# Shaping a nanobody against a Spo0A homolog

A phenylalanine on a strand, beside a helix bearing leucines and lysines, is the landmark of this site. The target is a stage 0 sporulation protein A homolog from Bacillota, possibly just one domain of it, and the binder is a nanobody. All structures and binding changes here are a computational model's predictions, not observations.

Target: MNINEMTVLICDDSMFARKKLSMSISGFGVKAVYEAADGEEAVSKYKEFKPDVVFMDIIMPKVTGIEALKQIIAEDPDAKVIMASSVGTQSHLKDALKSGAVDFLQKPIADNDALNVLENVAKGVL

Starting nanobody: QVKLEESGGGSVQTGGSLRLTCAASGRTSSVQTVGWFRQAPGKEREFVSGIILIVGLTGYADSVKGRFTISRDNAKNTVDLQMNSLKPEDTAIYYCAARSFAGIKYPPGSFAYWGQGTQVTVSS

Folding the sequences together gives this model.
Amino acid sequence: MNINEMTVLICDDSMFARKKLSMSISGFGVKAVYEAADGEEAVSKYKEFKPDVVFMDIIMPKVTGIEALKQIIAEDPDAKVIMASSVGTQSHLKDALKSGAVDFLQKPIADNDALNVLENVAKGVL
Amino acid sequence: QVKLEESGGGSVQTGGSLRLTCAASGRTSSVQTVGWFRQAPGKEREFVSGIILIVGLTGYADSVKGRFTISRDNAKNTVDLQMNSLKPEDTAIYYCAARSFAGIKYPPGSFAYWGQGTQVTVSS
């Protein structure tokens, strides 16, 4: 698929980080960008929109990013969820990967890293 | 910009052991996952084992669980596959592969870099 046909969900409780990444992703020319400020909203928006890519912060209120990941994967085993971490422990990263995350990025997410993820999903590598 | 070189292949009798080594060079800091794949004559390339380097998380095909062990040597920048209790059906060309992202699924198409392969032959 092409990047301009992709839909993306960004899940982060930091409004600044979320809006910054949303602007970058929109600038790459994707079809739509959806946002969630907590894990509960992330799961709800995934069910509603079935985005091609999810960027999921590990730590969020209500439902954590790892718990949201587990719920999303339980419903859609093919979901492409990339975890984002500011400072994560090895146990959080290992748990996310065991739960089905397809990759992880360190926050703040650089534009180049975000674009590379989108390109790999579009090519079917991820 | 990642180069992979396999070594340690050869011929053994049923029940024997071999240790394969995958040496990585070039821009190796970008490698997050190393996998071993194999291809027997007339068959498609199949997953054998993988390791996600940053967390040390390993995976194995059902056909090799309990017999094969994947490990890494950070000092040598290598990944090894210890193959014990070898059977004739393990006969194949074994390939080392690498990719820049983590994930516990190992489809061959997710790997960007491949070695040339090393022959493993297990006789009756």

Residues are numbered sequentially along each chain, not by an antibody scheme. At the start, the binder's CDR2 residues I52, I54, V55 and L57 lie against the target's Q90–K98 helical stretch and F104. In CDR3, F101 rests on target D103, V125 and L126, A102 hydrogen-bonds through the backbone to target D103, and I104 lies on target L97 and K98.

Every swap is in the binder, and each variant is made from and compared with the incumbent, the best design so far.

## Variant 1

Q: Is the I104->Y variant likely to gain or lose affinity?

A: Likely to gain, and it becomes the incumbent. Tyrosine keeps isoleucine's contacts with target L97 and K98, and its broad ring may better cover the leucine and the lysine's hydrocarbon stem. Nearby, binder G103 gains a backbone hydrogen bond with target V102, while binder K105 loses its bond to the backbone of target P77.

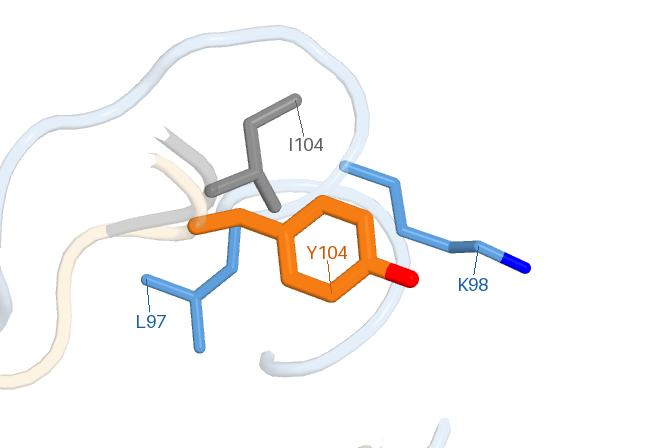
I104->Y beside target L97 and K98, with the old side chain gray, the new one orange and the target's residues blue. Each close-up shows one of several predicted models, with close polar atoms joined by dashes; the description keeps to bonds found in a majority of the models.

## Variant 2

Q: What does V55->M do to target engagement?

A: It probably weakens engagement, so valine stays. Valine sits against target L93 and K94. The longer methionine also reaches target L97 and F104 and adds a backbone hydrogen bond to K94, but binder I52 loses its hold on L97. Methionine may be crowding a space that a compact side chain already suits.

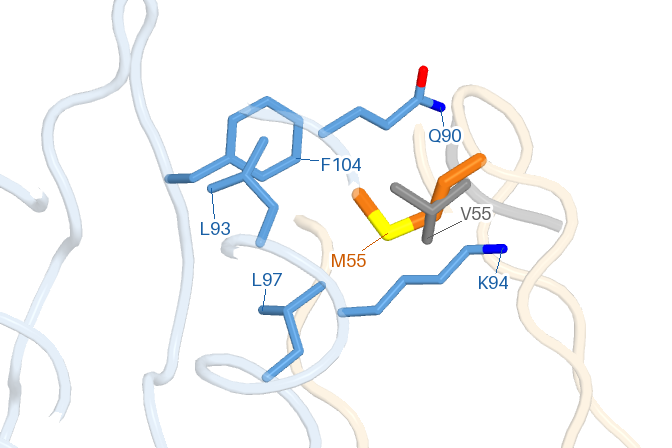
V55->M with target L93, K94, L97 and F104.

## Variant 3

Q: Is binding impaired by F101->W with S110->Q?

A: No, it is predicted to be preserved, and the incumbent stands. Tryptophan covers target D103, V125 and L126, just as phenylalanine does. Q110 hydrogen-bonds to the backbone of target V125, which serine only grazes. Together, the larger ring and new bond bring no clear benefit.

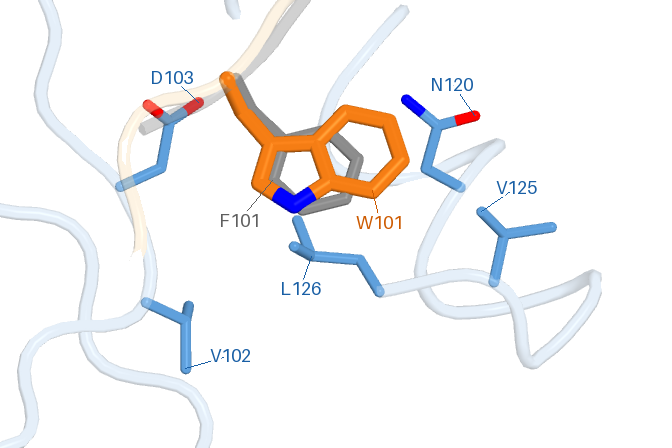
F101->W with target D103, V125 and L126.

## Variant 4

Q: Is affinity likely to rise or fall with I52->V, A102->I, G103->D and Y104->I?

A: Likely to fall sharply, and the set is dropped. The model cannot place this binder reliably, so there are no new contacts to read. In the incumbent, these positions meet target L97, K98 and the V102–F104 stretch. Branched isoleucine may not fit alanine's spot against target L97 and F104, and the favorable tyrosine is gone, but no single swap can be blamed.

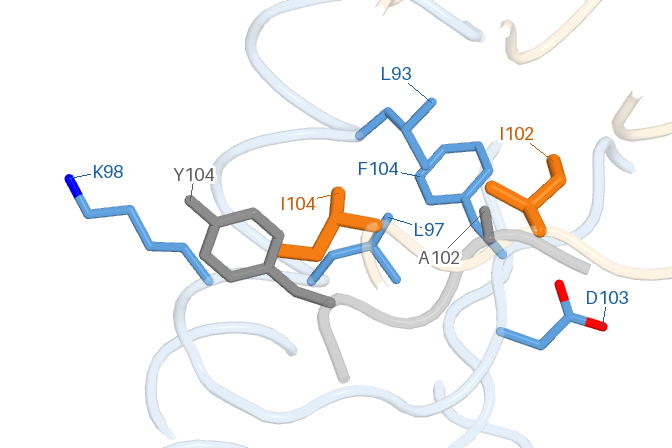
A102->I and Y104->I with target L97, K98, D103 and F104.

## Variant 5

Q: How does engagement respond to I54->L, F101->L, A102->G and S110->H?

A: Probably no change, so the incumbent stays. L54 keeps the contact with target F104. L101 holds target D103 and L126 but lets go of V125, which H110 now touches and hydrogen-bonds at the backbone. G102 loses alanine's contacts with target L97 and F104 but retains the backbone bond to D103, and binder Q32 settles against target F104. Gains and losses may cancel.

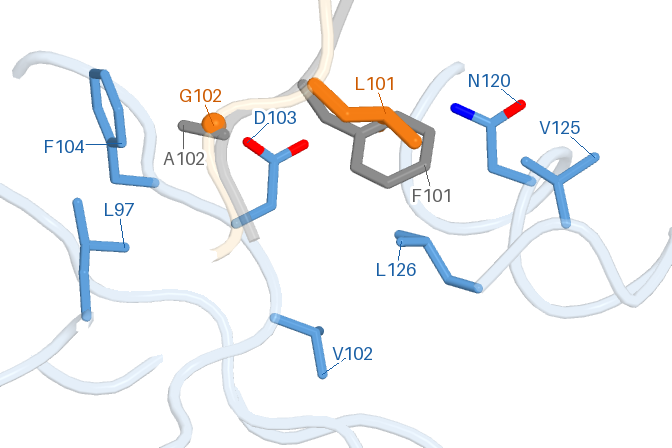
F101->L and A102->G with target L97, D103, F104, V125 and L126.

## Variant 6

Q: Do S100->N, F101->V, G103->A and Y104->K impair binding?

A: Yes, the predicted impairment is severe, and none is kept. No dependable binding arrangement emerges. The set removes the rings that cover target V125 and L126 on one side and L97 and K98 on the other, and could bring a positive charge near K98. Either might matter, though these swaps cannot be separated.

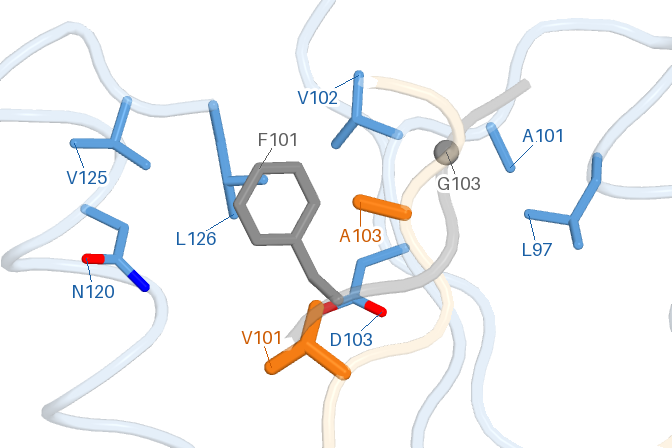
F101->V and G103->A with target V102, D103, V125 and L126.

## Variant 7

Q: Would I52->L, G103->L, Y104->F and S110->P gain or lose affinity?

A: They are likely to lose a great deal, and are discarded. Binder L103 adds side-chain contact to the backbone bond with target V102, P110 rests on target V125, and V55 gains a backbone bond to target K94. However, binder L52 only brushes target L97, and the phenylalanine replacing Y104 keeps target K98 but leaves L97. Uncovering that leucine is a plausible cost.

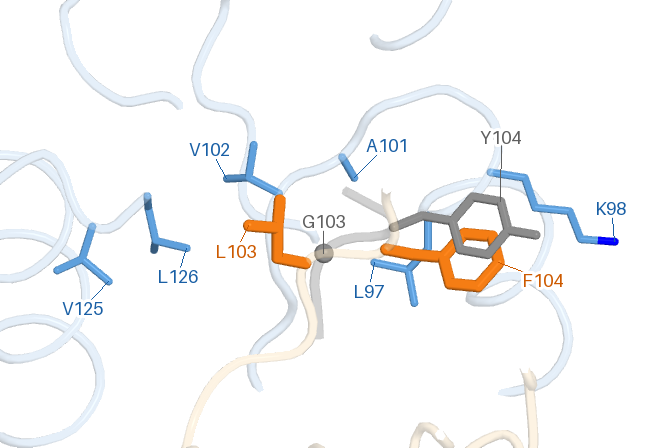
G103->L and Y104->F with target L97, K98 and V102.

## Variant 8

Q: What is the consequence of L57->Y, F101->G, Y104->Q and G109->R for engagement?

A: Probably weaker engagement, so the incumbent holds. The binder shifts on the target. Y57 trades target K98 for K94 and L97, Q104 keeps only L97, and G101 loses phenylalanine's cover of target V125 and L126. R109 forms a salt bridge with target E119 but sits near the like-charged K123.

Binder S100 bonds to target D113, and A102 gains contact with target L93 and a backbone bond with F104. Yet binder I54 and A102 stop packing against target F104, and I52 leaves L97. The new contacts apparently do not repay the lost hydrophobic ones.

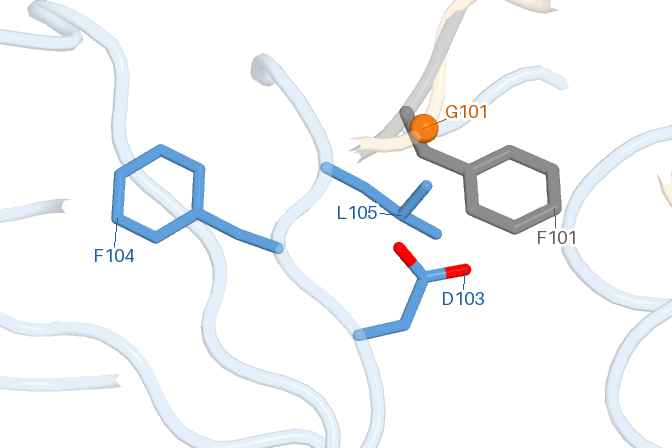
F101->G with target D103, F104 and L105, the old binder laid onto the new pose.

## Variant 9

Q: Is binding impaired by I54->R with G103->R?

A: Not at all; it is predicted to be enhanced, and this becomes the incumbent. R54 lies against target F104 as isoleucine did, and binder V55 now reaches that ring too. R103 keeps the backbone bond with target V102 and adds side-chain contact there, despite approaching the positive target K80. Arginine's long stem can serve as a packing surface, which may explain the pair's gain.

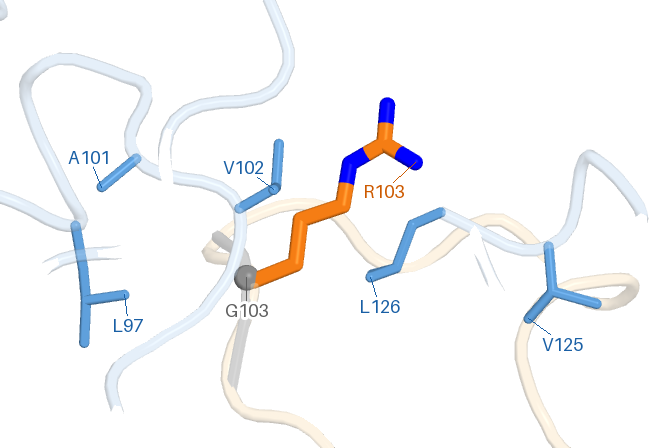
G103->R with target A101, V102, V125 and L126.

## Variant 10

Q: Is affinity likely to be gained or lost with R54->E, V55->D, G56->P and F101->H?

A: Likely lost, by a wide margin, so the incumbent remains. The model finds no convincing placement. Acids replace the residues that cover target L93, K94 and F104, proline stiffens CDR2 near K94, and a more polar ring replaces the one on target V125 and L126. Burying acids against hydrophobic groups is costly, making that one possible cause.

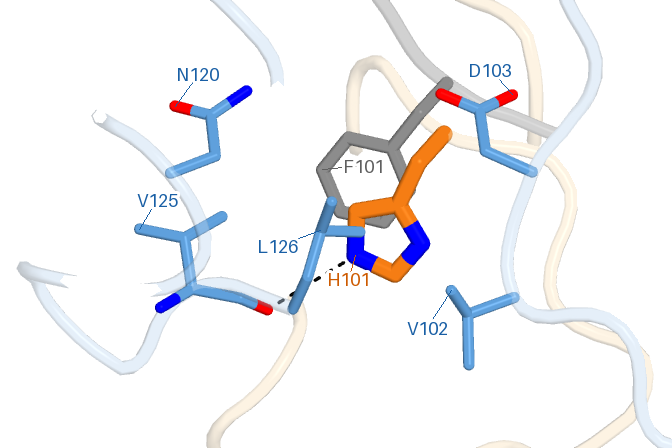
F101->H with target D103, V125 and L126.

## Variant 11

Q: What do G56->D and S100->N do to engagement?

A: Probably nothing appreciable, and neither is adopted here. Like glycine, D56 merely skims target K94, forming no salt bridge. N100 hydrogen-bonds to target N116 and N120, where serine has only a faint contact with N120.

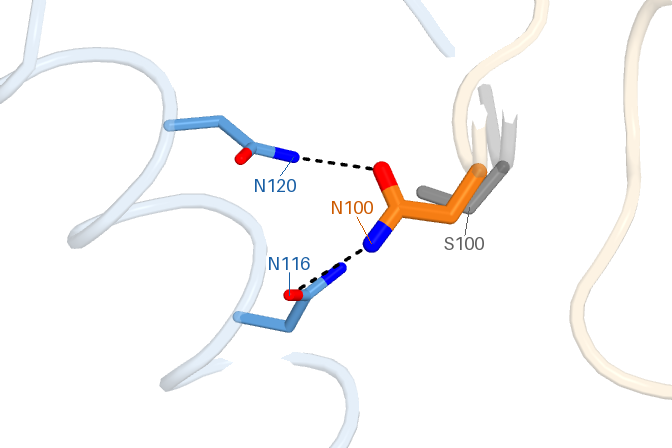
S100->N with target N116 and N120.

## Variant 12

Q: Does V55->T with R103->F impair binding?

A: Yes, heavily, by prediction, and both are rejected. No trustworthy complex results. Threonine has valine's shape but would bring a hydroxyl to the patch formed by target L93, K94 and F104. Phenylalanine puts a rigid ring where flexible arginine lies along target V102. Either or both could be responsible.

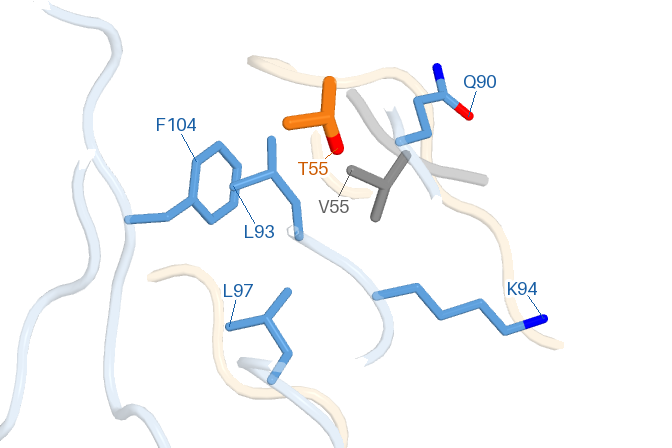
V55->T with target L93, K94 and F104.

## Variant 13

Q: Is S100->N alone likely to gain or lose affinity?

A: Likely neither; affinity probably holds, and the incumbent is unchanged. Asparagine again turns serine's glancing contact into hydrogen bonds with target N116 and N120. Such bonds may simply replace those the amides would make with water.

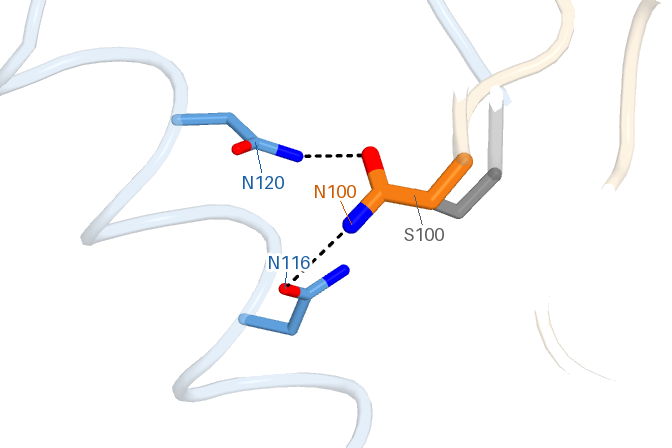
S100->N beside target N116 and N120.

## Variant 14

Q: How do Q32->K, I52->S, G56->D and S100->N affect engagement?

A: They probably strengthen it, and all pass into the new incumbent. In CDR1, glutamine only grazes target F104, whereas K32 bonds to that residue's backbone and forms a salt bridge with target D103. S52 gives up isoleucine's contact with target L97, D56 still skims target K94, and N100 bonds to target N120.

Since G56->D with S100->N was neutral earlier, the gain presumably involves K32 or S52. The salt bridge is an attractive explanation, but it is not tested alone.

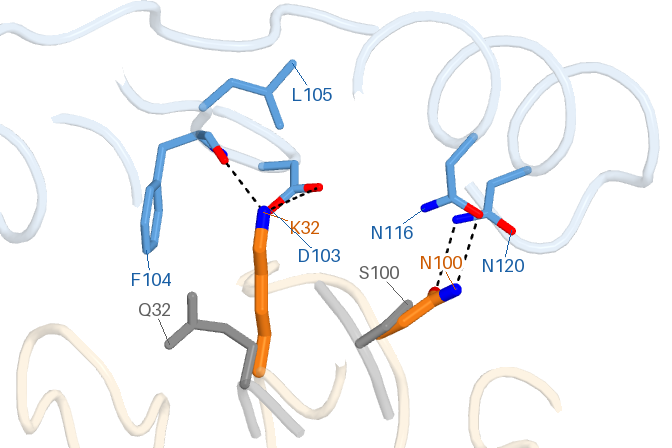
Q32->K and S100->N with target D103, F104 and N120.

## Variant 15

Q: Is binding impaired by Y104->V?

A: Yes, it is predicted to be impaired, so tyrosine stays. Valine still touches target L97 but no longer reaches K98. Together with tyrosine's earlier advantage over isoleucine, this suggests the position rewards a broad side chain spanning both.

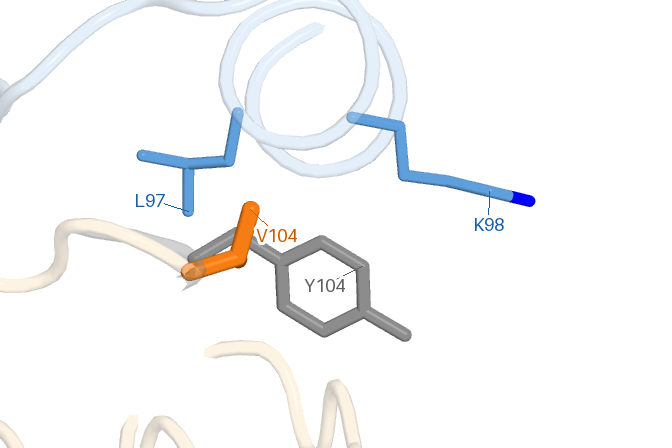
Y104->V with target L97 and K98.

## Variant 16

Q: Is the variant with L57->Q and R103->E likely to gain or lose affinity?

A: Likely to lose it substantially, and it is set aside. Leucine lies across target K94, L97 and K98, while glutamine keeps only the lysines. Binder E103 retains the backbone bond and packing with target V102 and removes the like-charge pairing with K80. Lost cover on L97 may contribute, but the contacts do not explain so large a drop.

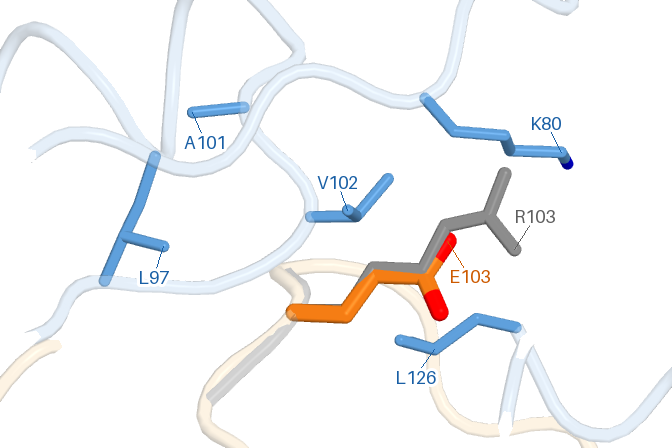
R103->E with target K80 and V102.

## Variant 17

Q: What do R54->W and A102->R mean for engagement?

A: Probably no change, and the incumbent stays. W54 keeps target F104 and packs against Q90 and L93, but lacks arginine's backbone bond to Q90. R102 retains target L97 and F104 and exchanges the backbone bond to D103 for a salt bridge and packing. Meanwhile, binder K32 loses its bond to the target F104 backbone and Y104 leaves L97, perhaps offsetting the gains.

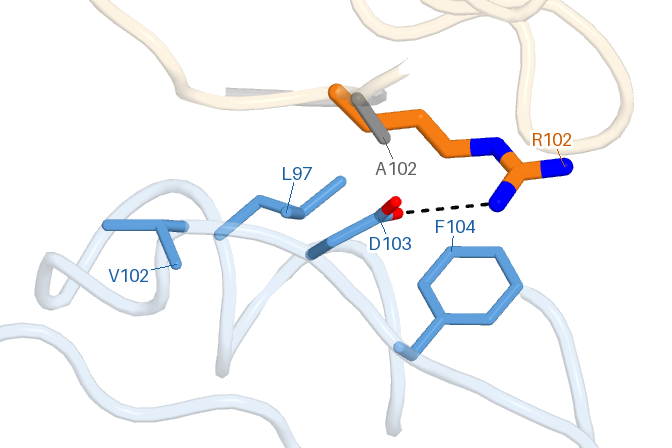
A102->R with target L97, D103 and F104.

## The best design

Variant 14 is the best overall, carrying Q32->K, I52->S, I54->R, G56->D, S100->N, G103->R and I104->Y. Its predicted binding is far better than the starting nanobody's, and its interface is modelled with confidence.

Its sequence: QVKLEESGGGSVQTGGSLRLTCAASGRTSSVKTVGWFRQAPGKEREFVSGISLRVDLTGYADSVKGRFTISRDNAKNTVDLQMNSLKPEDTAIYYCAARNFARYKYPPGSFAYWGQGTQVTVSS

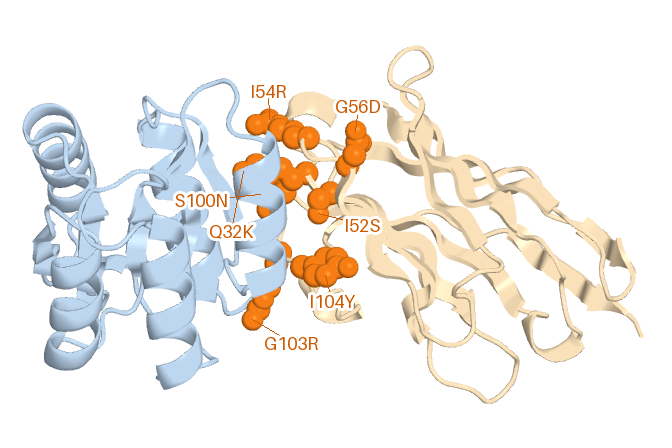
The whole final complex, with the target pale blue, the binder pale orange and side chains that differ from the start as orange spheres.

## What this target wants

The predictions favor covering the hydrophobic surface around target L93, L97 and F104. The clearest preferences are tyrosine at binder 104, spanning target L97 and K98, and compact valine at 55. Leucine at 57 completes that cover. Position 54 accommodates several large side chains against target F104, and 101 appears to need a sizeable hydrophobic one by target L126.

Along the target's V102–F104 stretch, the favored design makes backbone hydrogen bonds through binder A102 and R103 and offers K32 to target D103. K32, R54 and R103 each arrive alongside other swaps, so their individual worth is uncertain. Extra hydrogen bonds from binder 100 or 110 show little predicted benefit.

The predictions disfavor methionine at binder 55 and small aliphatic residues at 104. More tentatively, since the evidence comes from combined swaps, they argue against polar replacements at 55 and 57, acids at 54 and 103, and very small side chains at 101.